The binder covers a patch of β-strands on a DUF3850 domain-containing protein from Cytophagales, together with a proline-rich loop and the short helix that follows it. Much of this surface is nonpolar, with threonines, a few charged side chains and exposed backbone offering hydrogen bonds.

Target sequence: MTYQYTAPHASVVLPTPSTHELKVWPACFAAVETGAKPFDVRENDRHFSVGDVLLMREYEPESEQYSGRTTTRWISYILNGGAFGVAAGWCILGFSELPPLPPGINDTRLW

The binder is a nanobody, and its starting sequence is: QVQLVESGGGMVQPGGSLRLSCAASGFTFDIYVDSWVRRAPGKGPEWVSTIRQSGSPTYYADSVKGRFTISRDNAKNTLYLQMNSLKPEDTALYYCARFAIDISPLSSQYHWGQGTQVTVSS

Co-folded model of the target and the binder:
């Protein structure tokens, strides 16, 4: 998996986070969109990392259909399971509504 | 190839206004999340504002809230930043940044432009 950053003066391949697609039930999706739910509790089946992209797709489990609505978040914190009442093999993903700052923006040689 | 080109910067007195533009070209992705980021002399980068592809919701740093307005024109593939009531501390190189996401196959890219200089000085 690659997540490529391109600086204005040159194409530079930097360490990149992964993009993950998540099914999100309608009530949870609404809460994420308003900012009331800035986290997700999920089985740690994809090796999530801080900085990874979450593409959340609204999904109705009863009809087994996506609504077509999506929203994007970036993982800002991970609590791994095995402590604090979170089962081993699970995690809590804290996430941000804002993309991270572009990783090369501080490097004046790239500008 | 994808490109972001900022324009509209310049010199202005405190209390003045400027409108920045960012022309996007070559993008063929499903989802865009667009931002303005600025870099003041001697400081690190500071996030300014973010907008979703539909034109809402919009997000602002506390330092610019109420003075700046982010918008986009999808027909022109252009992002804007209307900056009002400008202060000397708004002096910076302003970049537009685009986080682009494809759904199938799932992928993402993050691009930014060369920047446009805004100088607020008496």
């Amino acid at each position: 998996m690659t997540y490529q950053y391109t600086a204005p003066h040159a194409s530079v391949v930097l360490p990149t986070p992964s993009t993950h697609e998540l099914k999100v039930w309608p009530a949870c999706f609404a809460a994420v969109e308003t900012g009331a739910k800035p986290f997700d509790v999920r089985e740690n089946d994809r090796h999530f990392s801080v900085g990874d992209v979450l593409l959340m797709r609204e999904y109705e489990p009863e009809s087994e259909q996506y609504s077509g609505r999506t929203t994007t978040r970036w993982i800002s914190y991970i609590l791994n399971g095995g402590a604090f009442g979170v089962a081993a093999g699970w995690c809590i993903l804290g996430f941000s509504e804002l993309p991270p700052l572009p990783p090369g923006i501080n490097d004046t040689r790239l500008w | 190839q994808v490109q972001l080109v900022e324009s509209g910067g310049g010199m202005v007195q405190p209390g003045g206004s400027l409108r920045l533009s960012c022309a996007a070209s070559g993008f063929t992705f499903d989802i865009y999340v667009d931002s303005w980021v600025r870099r003041a002399p001697g400081k690190g980068p500071e996030w300014v504002s973010t907008i979703r592809q539909s034109g809402s919701p919009t997000y602002y740093a506390d330092s610019v809230k109420g003075r700046f307005t982010i918008s986009r024109d999808n027909a022109k593939n252009t992002l804007y930043l209307q900056m009002n009531s400008l202060k000397p501390e708004d002096t910076a190189l302003y970049y537009c940044a685009r986080f682009a996401i494809d759904i199938s196959p799932l992928s993402s890219q993050y691009h930014w432009g060369q920047g446009t200089q805004v100088t607020v000085s008496s």

Residues are numbered sequentially along each chain, not by an antibody scheme. Every structure and outcome here is a computed prediction, not a measurement.

At the start, the binder's CDR3 lies across target Thr19, Val53, Leu55 and Trp74. CDR2 meets target Thr72, Glu97 and Leu98, while the framework covers target Leu101 and Ile105. Each design mutates the best binder so far, called the incumbent.

Mutating Tyr110 to Phe in CDR3 is expected to give a weaker binder. The tyrosine rests against target Tyr3, Pro100 and Pro102 and hydrogen-bonds to the backbone of Pro100. With phenylalanine, the binder cannot be placed reliably. Only the hydroxyl is removed, which suggests that its hydrogen bond helps hold CDR3 in position.

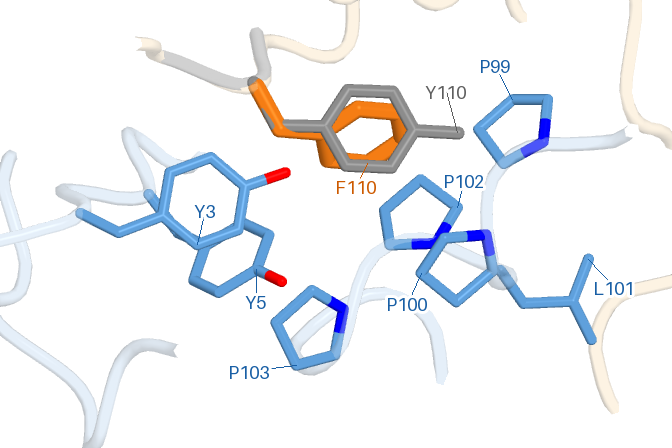
Tyr110 to Phe, laid onto the earlier pose, with the old side chain gray, the new one orange and target residues, including Tyr3, Pro100 and Pro102, blue. Throughout, dashed lines are the polar contacts of just the one model drawn; the text counts only contacts that most of the models share.

With Ala97 to Tyr and Ile101 to Leu, both in CDR3, the design is expected to be a stronger binder. Ala97 only grazes target Pro102, whereas Tyr97 lies against target Pro99 and Pro102 and hydrogen-bonds to the Pro100 backbone. Binder residue 101 moves from target Thr72 to Leu55, binder Phe99 picks up that threonine, and binder Tyr110 switches its hydrogen bond to target Trp74. Aromatic rings pair well with prolines, so Tyr97 may be filling an underused site, though either mutation could contribute. This design becomes the incumbent.

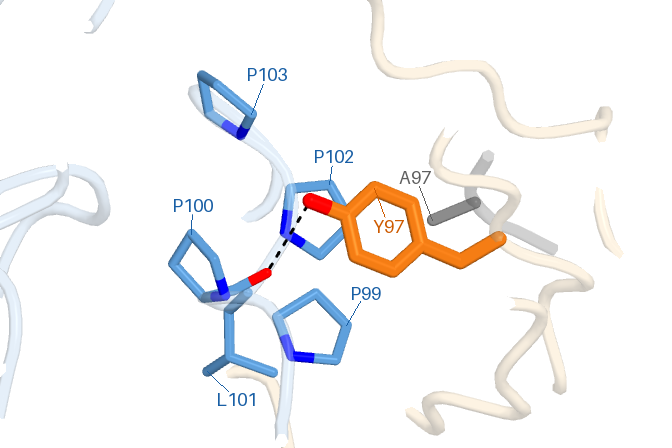
Ala97 to Tyr beside the target loop from Pro99 to Pro103.

Ser35 to Lys in CDR1, combined with Tyr110 to Phe, is expected to make a much weaker binder. Ser35 sits just within reach of target Pro99, and the variant has no dependable pose. Losing the hydroxyl that now bonds to target Trp74 is one plausible cost, and placing a charge near a nonpolar loop is another.

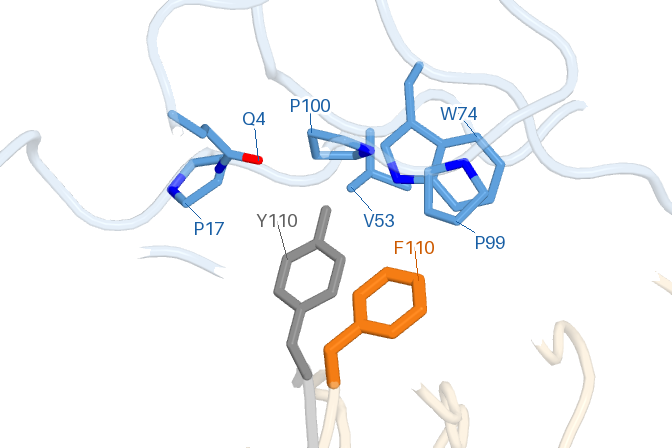
Tyr110 to Phe, laid onto the earlier pose, near target Pro17, Trp74 and Pro100.

A much weaker binder is also expected from Ser35 to Tyr with Ile103 to Tyr in CDR3. Tyr35 presses on target Pro99, and Tyr103 keeps the isoleucine's contact with target Leu55. However, the binder shifts, losing among other contacts the hydrogen bond from its Tyr97 to target Pro100. One or both rings may be too bulky for the incumbent's arrangement.

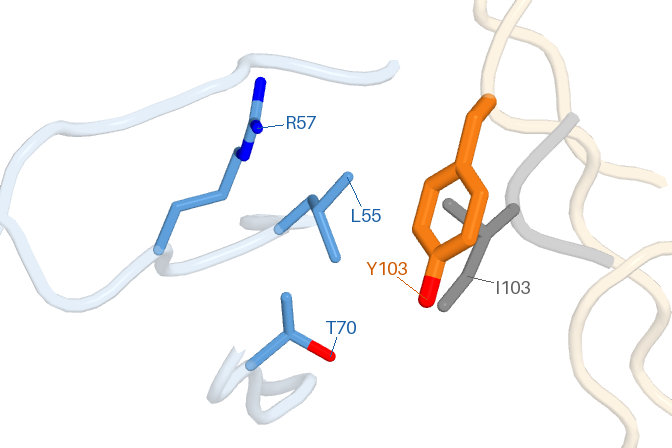
Ile103 to Tyr with target Leu55, Arg57 and Thr70.

The design carrying Ser108 to Tyr and Tyr110 to Ser is expected to be a far weaker binder. In the incumbent, Ser108 hydrogen-bonds to target Thr19, while Tyr110 touches target Pro17 and Pro100 and bonds to Trp74. The exchange leaves no credible pose, so a ring elsewhere in CDR3 apparently cannot stand in for the one removed.

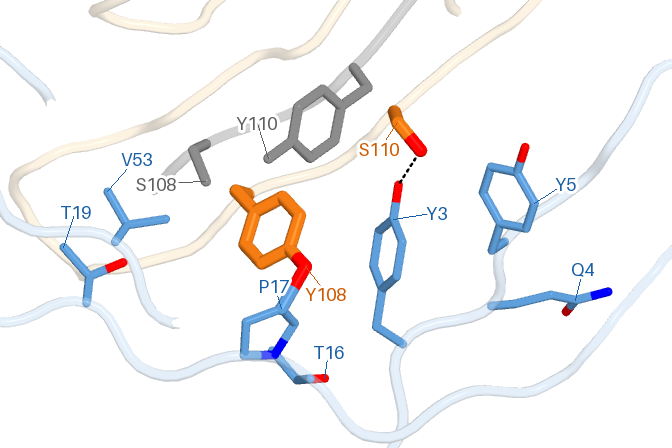
Tyr110 to Ser and Ser108 to Tyr near target Tyr3, Pro17, Thr19 and Val53.

For Leu101 to Met with Tyr110 to Arg, the expectation is a weaker binder. Met101 keeps target Leu55 and adds Thr72, but binder Phe99 loses its own contact with that threonine. Arg110 gives up the tyrosine's partners and lies against target Trp111. A flexible, charged chain probably suits the site between the prolines less well than a ring.

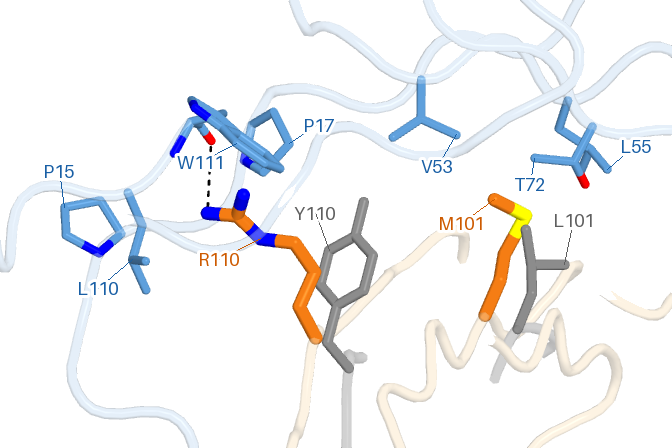
Tyr110 to Arg and Leu101 to Met with target Pro17, Leu55, Thr72 and Trp111.

Pairing Tyr59 to Phe in CDR2 with Tyr110 to Met is expected to yield a weaker binder. Phe59 still covers target Glu97 and Leu98. Met110 still touches target Pro17 and Pro100 but makes no hydrogen bond to Trp74. That missing bond is a likely cause, although the two mutations are not separated.

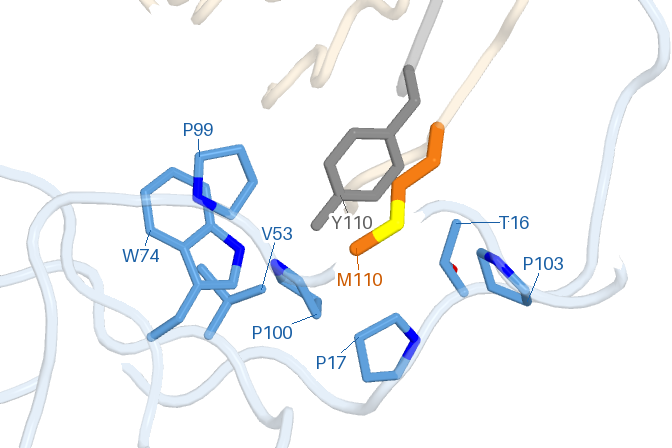
Tyr110 to Met among target Pro17, Trp74 and Pro100.

On its own, Ser35 to Trp is expected to produce a weaker binder. The indole reaches target Pro99 and Pro102, but the binder moves. Although its framework gains some contacts, binder Trp47 leaves target Leu98, binder Tyr59 leaves target Glu97, and binder Tyr97 loses its backbone hydrogen bond. Bulk here seems to displace more than it adds.

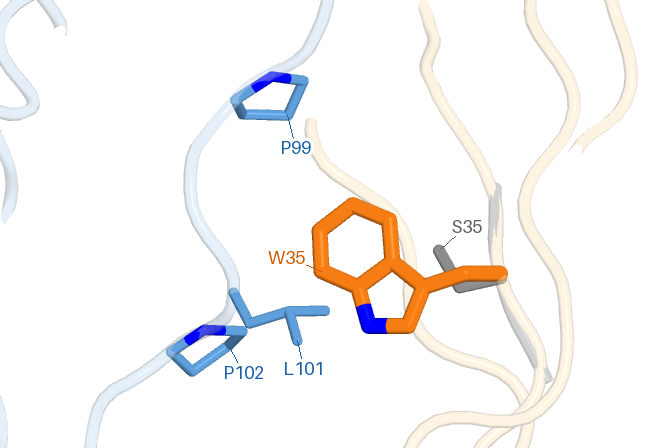
Ser35 to Trp, with the old binder laid onto the new pose, beside target Pro99, Leu101 and Pro102.

When Leu106 to Asn accompanies Tyr110 to Ile, the result is expected to be a much weaker binder. Leu106 in CDR3 normally lies over target Thr19, His20 and Leu55, and the variant finds no trustworthy placement. Trading a nonpolar contact for an amide while removing the tyrosine's ring and hydroxyl may loosen CDR3 at both sites.

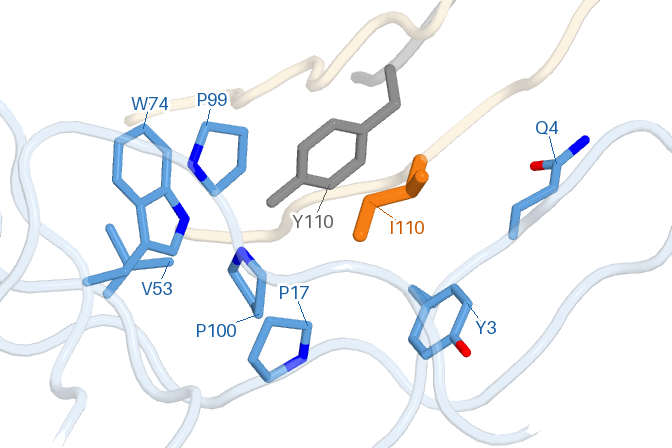
Tyr110 to Ile with target Pro17, Val53, Trp74 and Pro100.

Arg52 to Tyr in CDR2 is expected to give a stronger binder. The arginine sits close to target Arg73, putting like charges together. Tyrosine hydrogen-bonds to that same target arginine and to the backbone of target Thr72 and Glu97. The gain probably reflects both relief of repulsion and a side chain that reaches these partners. Tyr52 is carried forward in the new incumbent.

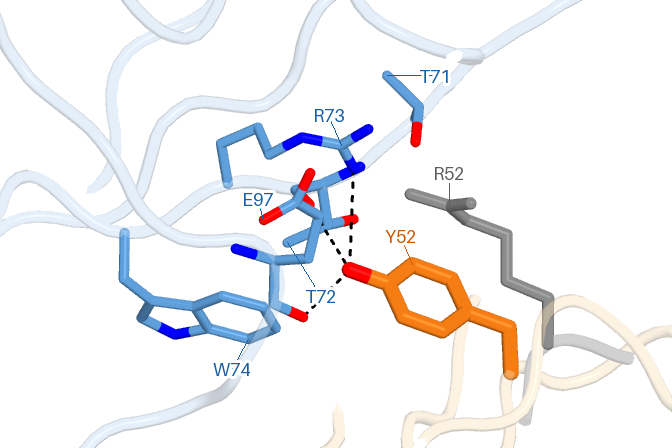
Arg52 to Tyr beside target Thr72, Arg73 and Glu97.

A weaker binder is expected from Ile31 to Thr in CDR1 together with Tyr97 to Met. Thr31 loses the isoleucine's faint contacts with target Leu55, Thr70 and Thr72. In this incumbent Tyr97 spans target Pro99 through Pro102, whereas methionine keeps only Pro102 and lacks the backbone hydrogen bond. The pose shifts, plausibly because the loop is less well held.

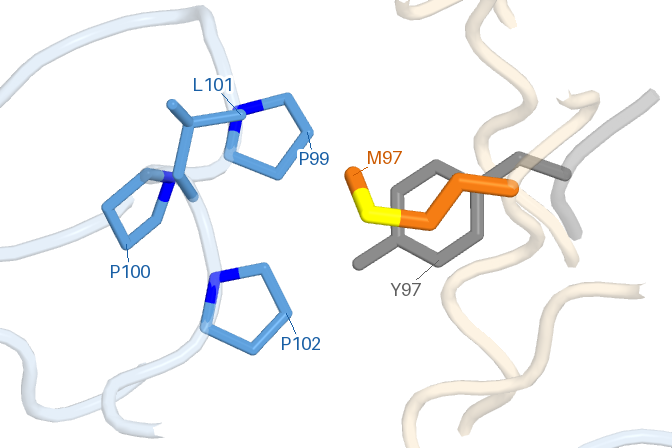
Tyr97 to Met against target Pro99, Pro100, Leu101 and Pro102.

With Tyr110 to Trp alone, the design is expected to be a far weaker binder. Tryptophan contacts target Trp74, Pro99, Pro100 and Pro103, but loses Tyr3, Pro17 and the hydrogen bond to Trp74. Binder Tyr97 also comes away from target Pro99 and Pro100, suggesting that the larger ring competes with it for the loop.

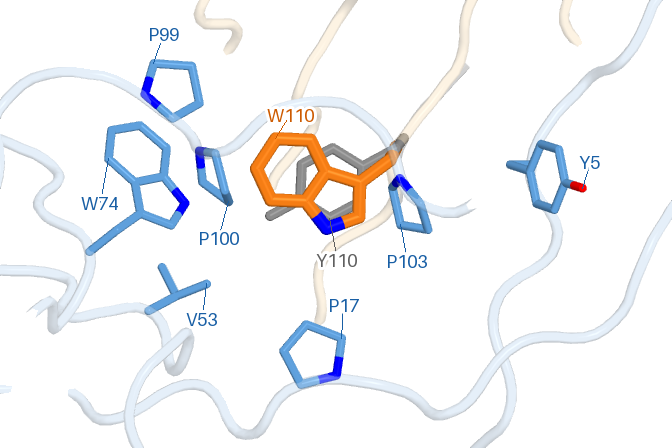
Tyr110 to Trp among target Trp74, Pro99, Pro100 and Pro103.

Combining Thr50 to Glu in CDR2 with Tyr97 to Leu is expected to make a much weaker binder. Thr50 rests on target Leu98 in the incumbent, and no reliable complex emerges for the variant. Glutamate would bring a charge against that leucine, and Leu97 cannot supply the tyrosine's hydrogen bond. Either could be responsible.

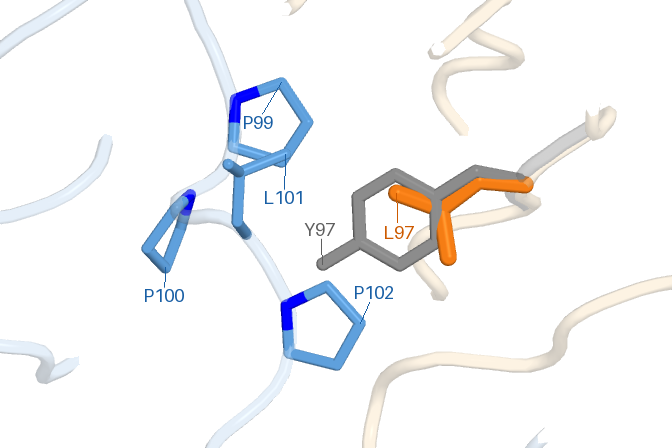
Tyr97 to Leu, laid onto the earlier pose, beside target Pro99 through Pro102.

For Tyr52 to Asp, a weaker binder is expected. Aspartate might seem a natural partner for target Arg73, yet it makes no lasting contact, the tyrosine's hydrogen bonds vanish and the binder shifts. It is probably too short, so reach appears to matter more here than opposite charge.

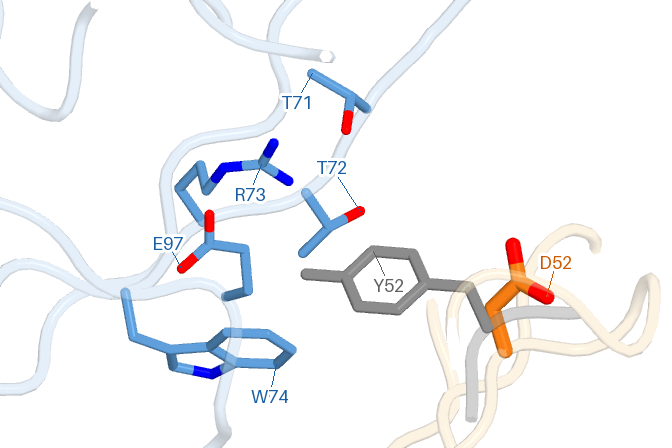
Tyr52 to Asp near target Thr72, Arg73 and Glu97.

The design with Pro105 to Ser and Ser108 to His, both in CDR3, is expected to be a stronger binder. His108 keeps the hydrogen bond to target Thr19 and adds ring contacts with target Pro17 and Val53. Binder Leu106 gains a backbone hydrogen bond to target Thr19 while leaving His20. Neither residue at binder position 105 steadily touches the target, though removing proline may let CDR3 settle differently. Both mutations enter the incumbent.

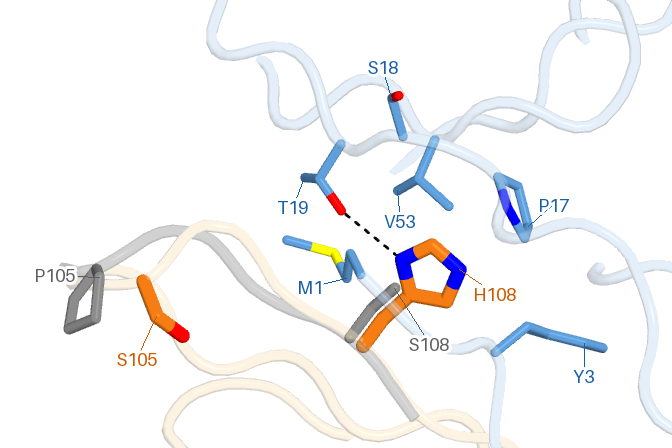
Ser108 to His and Pro105 to Ser with target Pro17, Thr19 and Val53.

In CDR1, Ile31 to Val with Val33 to Leu is expected to yield a weaker binder. Val31 retains only a light touch on target Thr72. Leu33 keeps target Trp74 and extends to Pro99, which binder Tyr97 then loses. The longer side chain may be crowding the tyrosine, although the trimmed isoleucine could also matter.

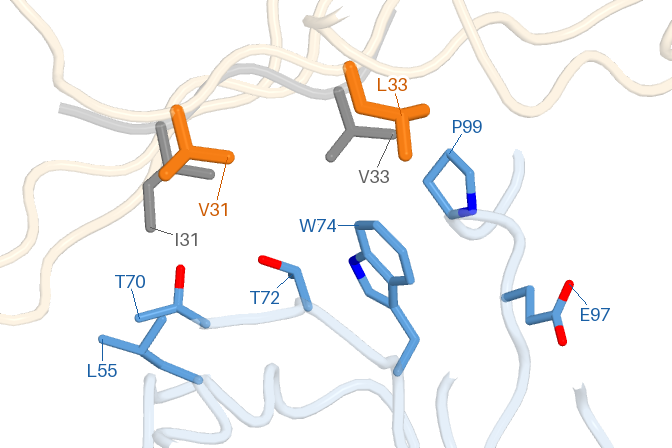
Val33 to Leu and Ile31 to Val with target Leu55, Thr72, Trp74 and Pro99.

Mutating Tyr97 to Ala and His108 to Ser is expected to give a weaker binder. Alanine merely brushes target Pro102, serine makes only glancing contact with target Tyr3, Thr19 and Val53, and binder Tyr110 loses its hydrogen bond to target Trp74. New contacts elsewhere, with target Pro99 and Ile105, apparently do not make up for the missing rings.

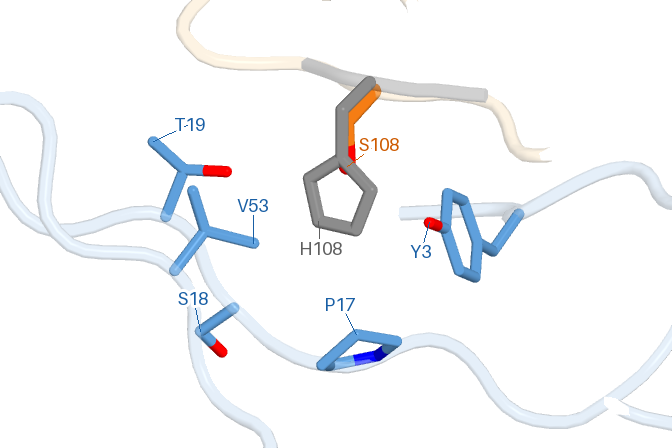
His108 to Ser near target Tyr3, Pro17, Thr19 and Val53.

The best design overall carries Arg52 to Tyr, Ala97 to Tyr, Ile101 to Leu, Pro105 to Ser and Ser108 to His. Its interface is predicted with confidence, and it is expected to be a much stronger binder than the start.

Its sequence is: QVQLVESGGGMVQPGGSLRLSCAASGFTFDIYVDSWVRRAPGKGPEWVSTIYQSGSPTYYADSVKGRFTISRDNAKNTLYLQMNSLKPEDTALYYCYRFALDISSLSHQYHWGQGTQVTVSS

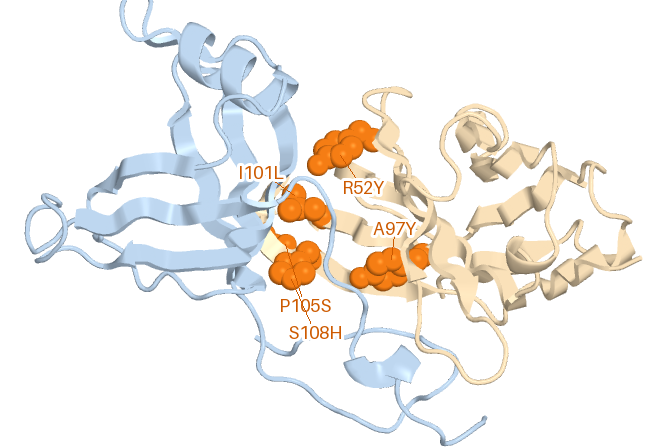
The whole final complex, with the target pale blue, the binder pale orange and the side chains that differ from the start as orange spheres.

Against this target, the predictions favor rings that also make hydrogen bonds. Binder Tyr97 serves the target's proline-rich loop, binder Tyr52 engages target Arg73 and nearby backbone, and binder His108 meets target Pro17, Thr19 and Val53, though only the gain from Tyr52 is isolated. Binder position 110 favors tyrosine, bonded to target Trp74, and every design that replaces it fares worse. Around these, the best design keeps binder Thr50 on target Leu98 and nonpolar side chains at binder positions 99, 103 and 106 over the strands.

The predictions disfavor arginine or a short acid at binder position 52, and tryptophan at 35 or 110. Less directly, they favor keeping binder Val33 compact. Added bulk near the target's proline-rich loop tends to fare poorly when it takes contacts away from binder Tyr97.